The target was the DRBM domain of ribonuclease 3 from Francisella tularensis subsp. mediasiatica.

Target sequence: DSKSKLQEILLQNALSLPEYSIETIDGKDHEQQFTVVAVSKDLNLRVKAQGTSRKKAEQKTAEKMIEMLSQ

Starting nanobody (VHH), numbered sequentially along the chain: QVQLQESGGGLVQAGGSLRLSCAASGSSYSFAVSGWYRQAPGKQRELLASILLSGSPSYADSVKDRFTISRDNAKNTVYLQINSLKPEDTAVYYCNSLVLIAEYNYNLYWGQGTQVTVSS

Predicted structure:
Amino acid sequence: DSKSKLQEILLQNALSLPEYSIETIDGKDHEQQFTVVAVSKDLNLRVKAQGTSRKKAEQKTAEKMIEMLSQ
Amino acid sequence: QVQLQESGGGLVQAGGSLRLSCAASGSSYSFAVSGWYRQAPGKQRELLASILLSGSPSYADSVKDRFTISRDNAKNTVYLQINSLKPEDTAVYYCNSLVLIAEYNYNLYWGQGTQVTVSS
Repeated sequence: DSKSKLQEILLQNALSLPEYSIETIDGKDHEQQFTVVAVSKDLNLRVKAQGTSRKKAEQKTAEKMIEMLSQ
Repeated sequence: QVQLQESGGGLVQAGGSLRLSCAASGSSYSFAVSGWYRQAPGKQRELLASILLSGSPSYADSVKDRFTISRDNAKNTVYLQINSLKPEDTAVYYCNSLVLIAEYNYNLYWGQGTQVTVSS
């Protein structure tokens, strides 16, 4: 998954791991939207993404970071 | 392996400008993220600016009005334009680049540094 791929990229280069945090949680029980911020200090990147769970939102932020490295 | 070489440093009077270059040699790789750093004697190395393969730049607040990062992908070269220089900008300036060498496999390379000295 994207979090594991991003972690591997960072670790193989002796860089610090990303920090994930919840910025907001909106909606009711079964329609919640999590907004997560991921920060990589060593790549100088900060991204946000939303998902229906914290885990899904974190995966999307990692995916976005990897895409930014590839574009 | 990729080798990075900084150039463009030197002695300059306060208020002056320099253009630093970070050229990659050895082979034609895409560098995913490149950064410029500096380290003054007795201080920690600090990130000044970074630039993505797309050309999207980021800057430290301390320099964002005076420094401009850019890249020329055809030449595998990243530049740092440093304007309105002050004596406190005196430092060794280093570049690095995170280079894609295979799918999801990146290597980080550092240059050797170039000295910038700003006299009053």

All structures and binding changes described here were predicted by a computational model, not measured.

The first mutant changed the nanobody's Leu98 to Ile, in CDR3, and ranked far worse than its parent, the starting design. Leucine had packed against Leu69 in a target helix, whereas the mutant could not be placed on the target with confidence. Isoleucine is just as hydrophobic but branches nearer the backbone, so shape probably mattered here. The parent was kept.

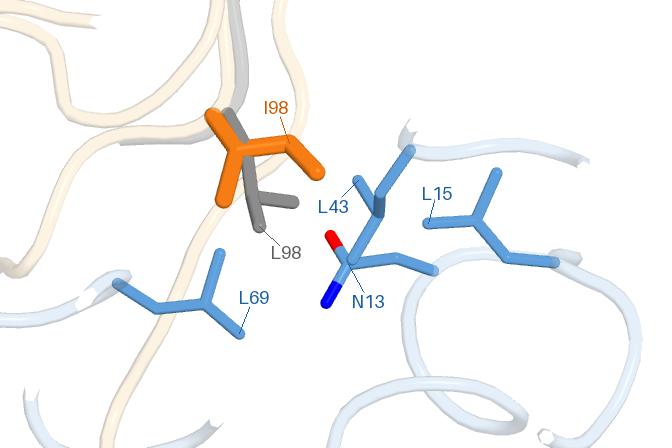
Leu98 to Ile near target Asn13, Leu15, Leu43 and Leu69, with the old side chain gray, the new one orange and target residues blue. Only one of the repeated predictions is pictured each time, with dashes for its possible hydrogen bonds; a bond that most other predictions lack is treated as absent in the text.

Combining Tyr29 to Gly and Phe31 to Tyr in CDR1 with Ile101 to Arg in CDR3 left the ranking about the same. None of these positions made steady contact with the target before or after, which may explain the tolerance. The mutations were not kept.

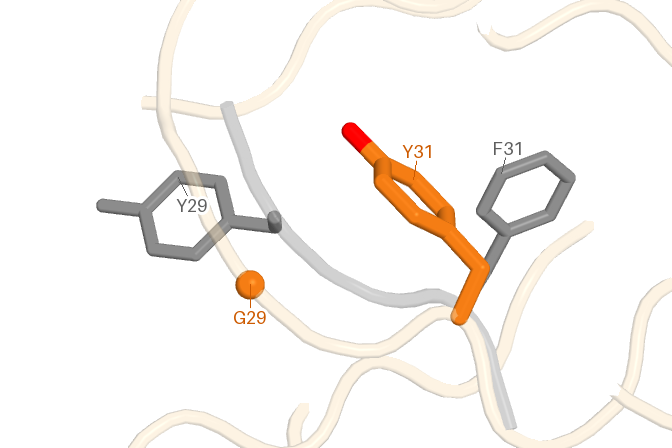
Tyr29 to Gly and Phe31 to Tyr, with no target residue near enough to draw.

Ile101 to Leu, made alone, was favored by the calculation and became the parent. Neither side chain touched the target consistently, so the contacts did not explain the gain.

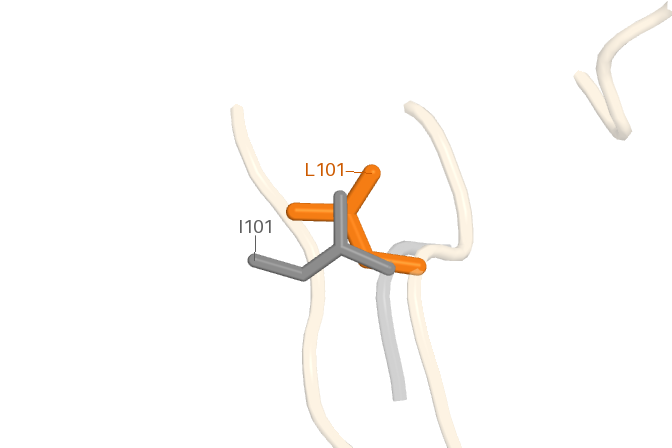
Ile101 to Leu, with no target residue within drawing range.

Leu53 to Phe, in CDR2, made little difference to the ranking. The ring packed against the target's terminal Gln71 as leucine had, and binder Tyr106 gained a hydrogen bond to target Ser70. A larger nonpolar group apparently offered little beside a polar glutamine, and the parent stayed.

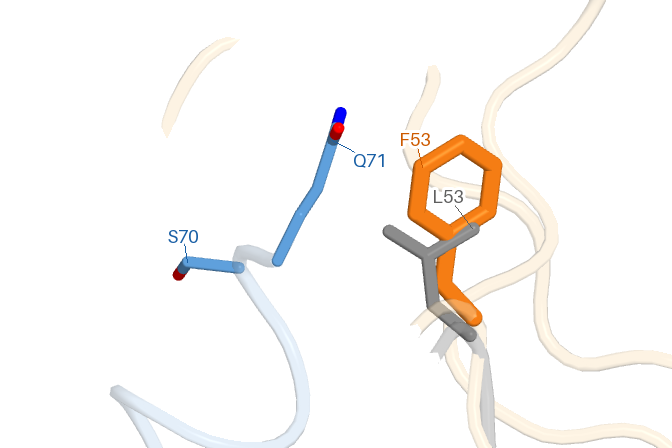
Leu53 to Phe beside target Ser70 and Gln71.

With Tyr106 to Phe, in CDR3, the mutant was about as likely to bind, by the model, and was not adopted. Both rings packed against Ile9 and Leu69 of the target's helices, and the backbone hydrogen bond to target Asn13 survived. The one to target Gln12 was lost, as was binder Leu52's contact with target Met68. The tyrosine hydroxyl thus seemed dispensable.

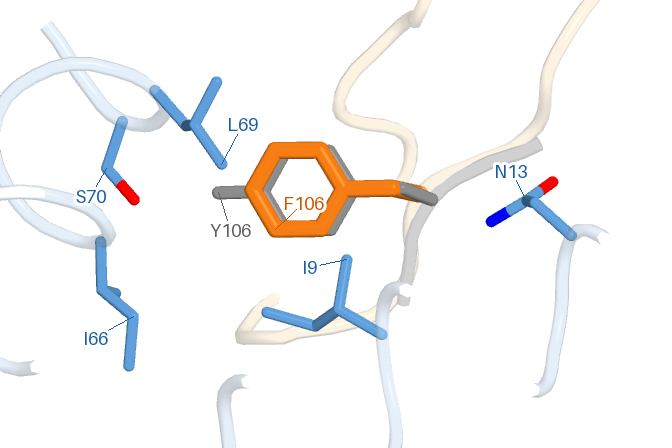
Tyr106 to Phe among target Ile9, Asn13, Ile66, Leu69 and Ser70.

Leu108 to Lys, also in CDR3, was strongly disfavored by the calculation. The parent's leucine had packed on target Asn13 and formed a backbone hydrogen bond with it, but the mutant had no reliable binding geometry. Lysine has the same backbone groups, so the likely problem was a flexible, charged side chain replacing nonpolar packing. Leucine was retained.

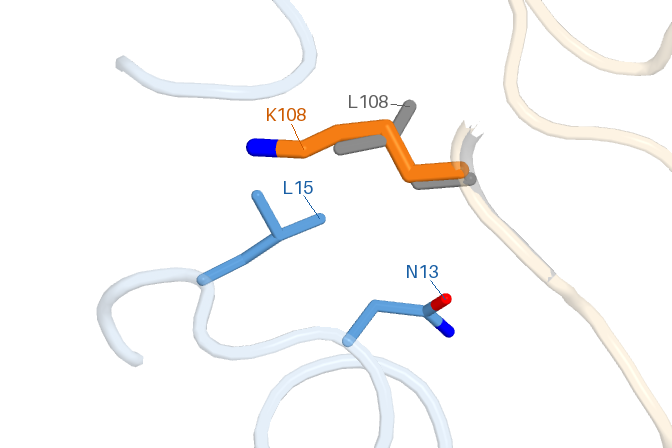
Leu108 to Lys near target Asn13 and Leu15.

Changing Ala32 to Gln in CDR1 gave a mutant that ranked worse and was discarded. Glutamine still packed against target Leu69, but the surroundings shifted: binder Tyr106 gained hydrogen bonds to target Ser70 and the Leu69 backbone, while binder Tyr104 lost its bond to target Lys5. The longer polar side chain may have suited the nonpolar contact less well than a methyl group.

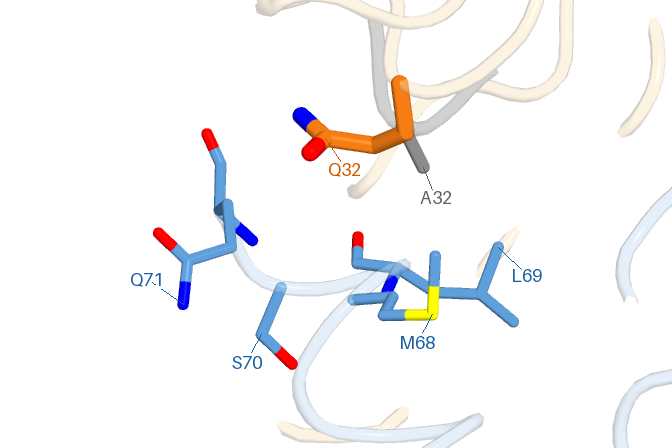
Ala32 to Gln beside target Met68, Leu69, Ser70 and Gln71.

Ala32 to Lys made the nanobody far less likely to bind, by the model. Where alanine had rested against target Leu69, no dependable complex was now predicted. Together with the glutamine result, this suggested that long polar or charged side chains fitted poorly here. Alanine stayed.

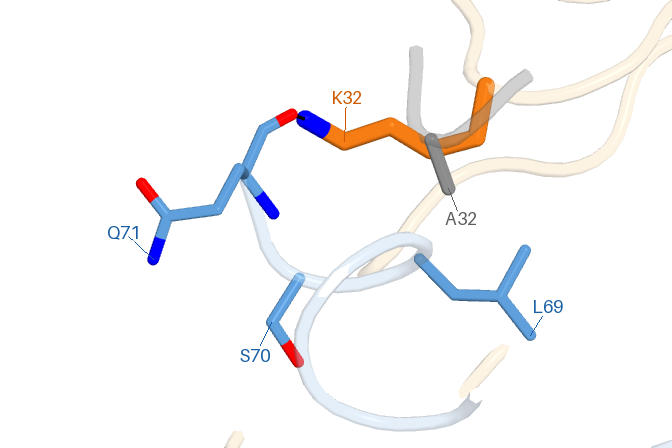
Ala32 to Lys beside target Leu69, Ser70 and Gln71.

A CDR3 mutant carrying Leu98 to Asn, Tyr104 to Asn and Tyr106 to Trp ranked far worse and was rejected. In the parent, Leu98 touched target Asn13, Tyr104 packed on target Lys5 and Ile66 and hydrogen-bonded to that lysine, and Tyr106 covered target Ile9 and Leu69. The mutant's placement was uncertain. Smaller polar residues could have removed packing, or tryptophan could have crowded the site, but these effects were not separable.

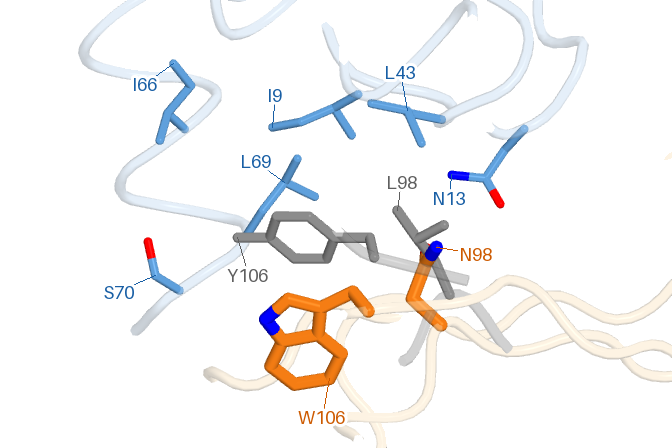
Tyr106 to Trp and Leu98 to Asn laid onto the parent's pose, near target Ile9, Asn13, Leu43, Ile66, Leu69 and Ser70.

Leu100 to Arg, in CDR3, made binding more likely, by the model, and was carried forward. Leucine had only grazed target Ser70, whereas arginine packed against it. Its greater reach and polar end plausibly suited this spot near the end of the target helix, although no salt bridge was seen.

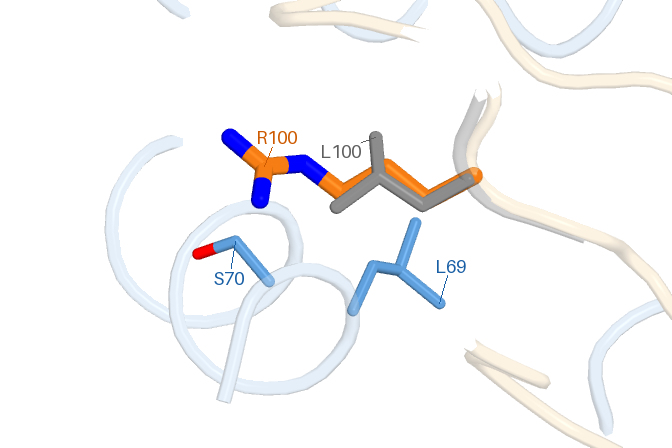
Leu100 to Arg near target Leu69 and Ser70.

The calculation heavily disfavored the combination of Leu52 to Lys in CDR2, Tyr104 to Phe and Tyr106 to Asp. The parent's Leu52 lay against target Leu45, in a strand, and Met68, in a helix; its Tyr104 packed on target Lys5, and its Tyr106 on target Ile9 and Leu69. No convincing complex emerged for the mutant. Charges at two hydrophobic contacts were a plausible cause, though no mutation could be blamed individually. The parent was unchanged.

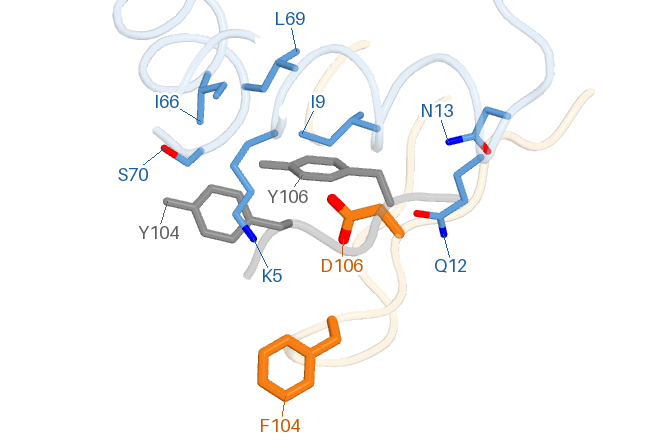
Tyr106 to Asp and Tyr104 to Phe laid onto the parent's pose, near target Lys5, Ile9, Gln12, Asn13, Ile66, Leu69 and Ser70.

Leu53 to Ile, Leu98 to Phe and Tyr104 to Arg together ranked worse and were dropped. Isoleucine preserved the contact with target Gln71. Phenylalanine packed against target Ile9, Asn13, Leu15, Leu43 and Leu69, a surface that leucine had only brushed. Arginine still packed on target Lys5, but brought two positive charges together. Elsewhere, binder Ser50 lost its hydrogen bond to target Asn44, binder Tyr106 its backbone bond to target Gln12, and binder Leu108 its packing on target Asn13. Repulsion, displacement by the larger ring, or both may have outweighed the added packing.

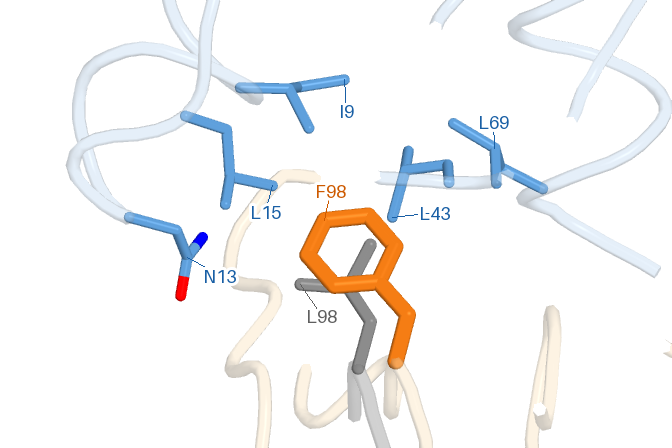
Leu98 to Phe among target Ile9, Asn13, Leu15, Leu43 and Leu69.

Phe31 to Pro, Leu53 to Asn and Ala102 to Ser, spread across the three CDRs, were jointly favored by the calculation and gave a new parent. Asparagine replaced leucine's packing on target Gln71 with a hydrogen bond to that residue's backbone, a reasonable match for a polar chain end. Positions 31 and 102 had no steady contacts in either design. The bond may have helped, but its contribution was not isolated.

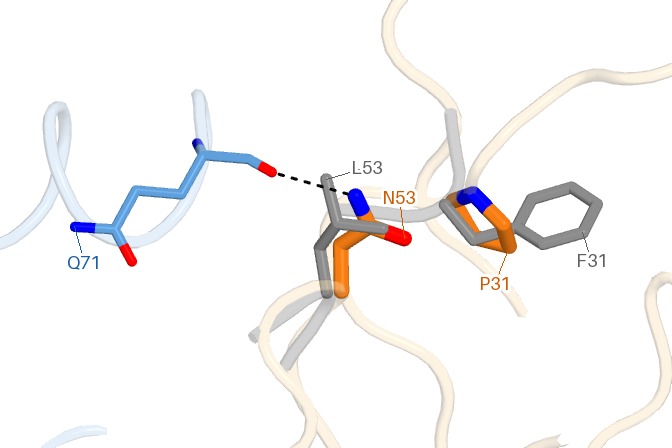
Leu53 to Asn and Phe31 to Pro, shown with target Gln71.

Leu98 to Trp ranked far below the parent, which was kept. Leucine had packed on target Asn13, and with tryptophan the model could not settle on a binding arrangement. The bulky ring may not have fitted. Since isoleucine had also fared badly, the site appeared sensitive to shape as well as size.

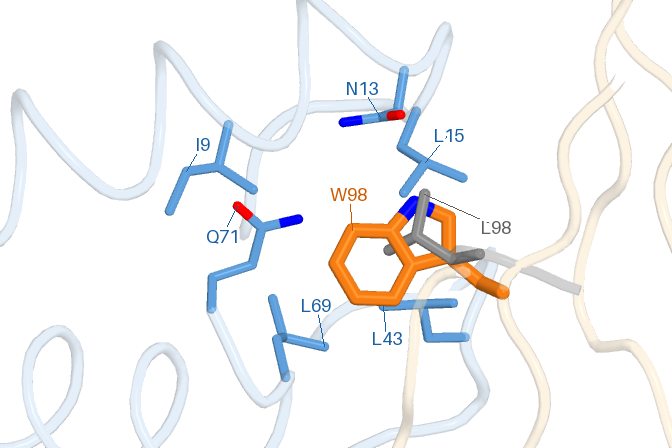
Leu98 to Trp among target Ile9, Asn13, Leu15, Leu43, Leu69 and Gln71.

A mutant with Ser50 to Thr and Ser54 to Thr in CDR2, plus Tyr106 to Asn, was much less likely to bind, by the model, and was set aside. The parent's Ser50 had packed against and hydrogen-bonded to Asn44 in a target strand, while its Ser54 lightly touched target Gln71. The mutant lacked a trustworthy pose. Removing the ring over target Ile9 and Leu69 was a likely cause, though the added threonine methyl groups could also have interfered.

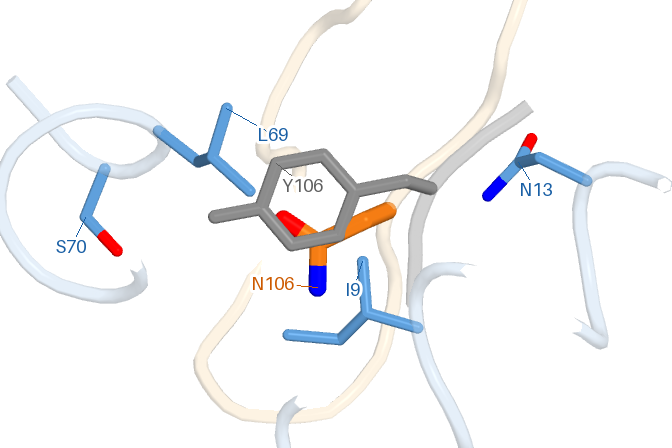
Tyr106 to Asn near target Ile9, Asn13, Leu69 and Ser70.

Ser58 to Leu in CDR2, with Asn105 to Tyr and Tyr106 to Thr in CDR3, ranked far worse, leaving the parent in place. Ser58 and Asn105 had made only marginal contact with target Asn44 and Gln12, respectively, whereas Tyr106 had packed firmly on target Ile9 and Leu69. The complex could no longer be modelled confidently. Threonine was probably too small to replace the ring, although the other mutations may have contributed.

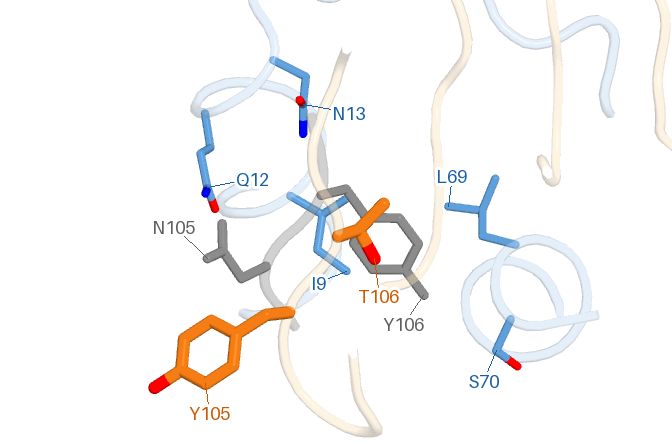
Tyr106 to Thr and Asn105 to Tyr near target Ile9, Gln12, Asn13, Leu69 and Ser70.

The adjacent mutations Asn105 to Tyr, Tyr106 to Phe and Asn107 to Tyr were disfavored by the calculation and were not kept. Phenylalanine preserved the packing on target Ile9 and Leu69 and the backbone bond to target Asn13. The new tyrosines, like the asparagines, only skimmed target Gln12 and Asn13. Phe106 alone had been neutral in an earlier parent, which cast suspicion on its neighbors, but the contacts showed no clear cause.

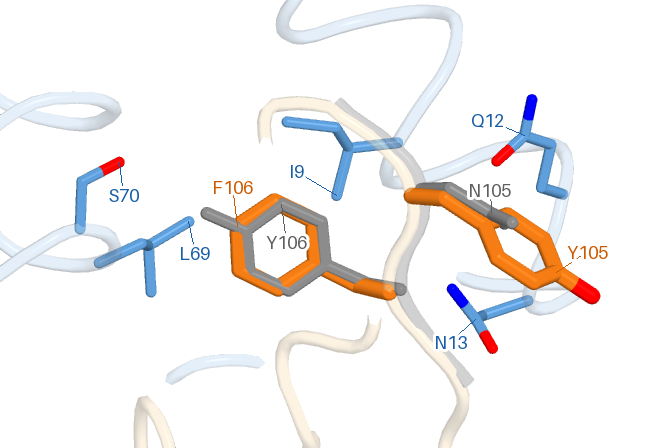
Tyr106 to Phe and Asn105 to Tyr near target Ile9, Gln12, Asn13, Leu69 and Ser70.

Tyr29 to Leu and Ser30 to Arg in CDR1, together with Tyr59 to Ala in CDR2, ranked better and were adopted. Positions 29 and 30 remained without steady target contacts. Alanine gave up tyrosine's faint contact with target Asn44, and neighboring binder Ser58 gained a hydrogen bond to that residue. Removing the ring may have let the serine settle into place, but the credit belonged to the set.

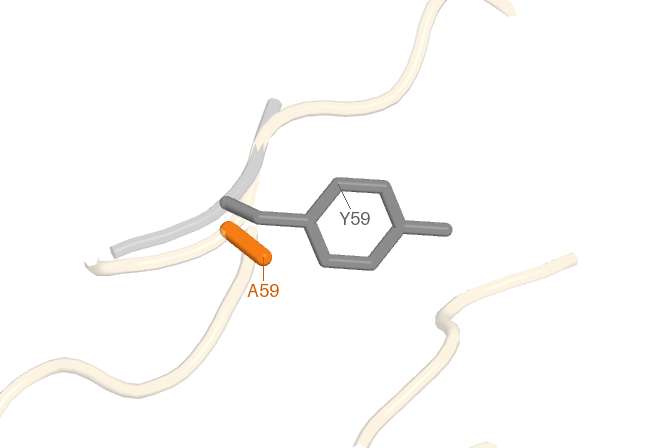
Tyr59 to Ala, with no target residue close enough to appear.

Returning Arg100 to Leu made the mutant less likely to bind, by the model. Arginine's packing on target Ser70 disappeared, and leucine found no steady contact in its place. This mirrored the forward mutation and supported the inference that reach mattered here. Arginine was retained.

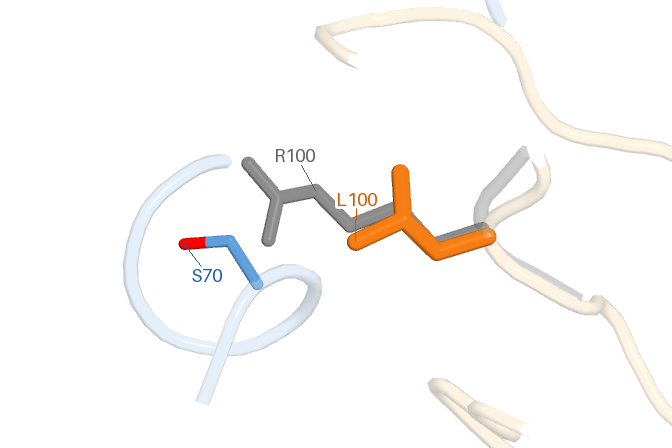
Arg100 to Leu beside target Ser70.

The best design therefore carried Tyr29 to Leu, Ser30 to Arg, Phe31 to Pro, Leu53 to Asn, Tyr59 to Ala, Leu100 to Arg, Ile101 to Leu and Ala102 to Ser. It ranked far better than the starting nanobody, and its interface was predicted with confidence.

Final sequence: QVQLQESGGGLVQAGGSLRLSCAASGSSLRPAVSGWYRQAPGKQRELLASILNSGSPSAADSVKDRFTISRDNAKNTVYLQINSLKPEDTAVYYCNSLVRLSEYNYNLYWGQGTQVTVSS

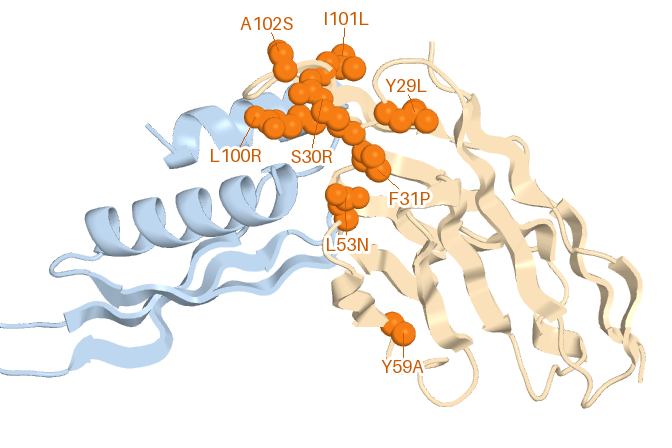
The whole final complex, with the target pale blue, the binder pale orange and side chains that differ from the start as orange spheres.

Overall, the predictions favored preserving the cover over the target's hydrophobic residues. On the binder, this meant tyrosine or phenylalanine at 106 against target Ile9 and Leu69, a small alanine at 32 joining Val33 against that same leucine, and leucine at 98. Binder Leu52 on target Leu45 and Met68, and binder Tyr104 on target Lys5 and Ile66, completed this cover, though neither was mutated alone.

Around it, the favored design met the target's polar groups. Binder Ser50 and Ser58 hydrogen-bonded to target Asn44, against which framework Leu47 packed. Binder Asn105 bonded to target Gln12, and binder Asn53 to the backbone of target Gln71, while the long Arg100 reached target Ser70. The binder backbone at 106 and 108 bonded to target Asn13, with leucine preferred over lysine at 108.

The calculation disfavored long polar or charged residues at binder position 32, isoleucine or tryptophan at 98, and lysine at 108. With less certainty, because the evidence came from combined mutations, it also argued against small polar residues at 106, a charge at 52, and a positive side chain facing target Lys5.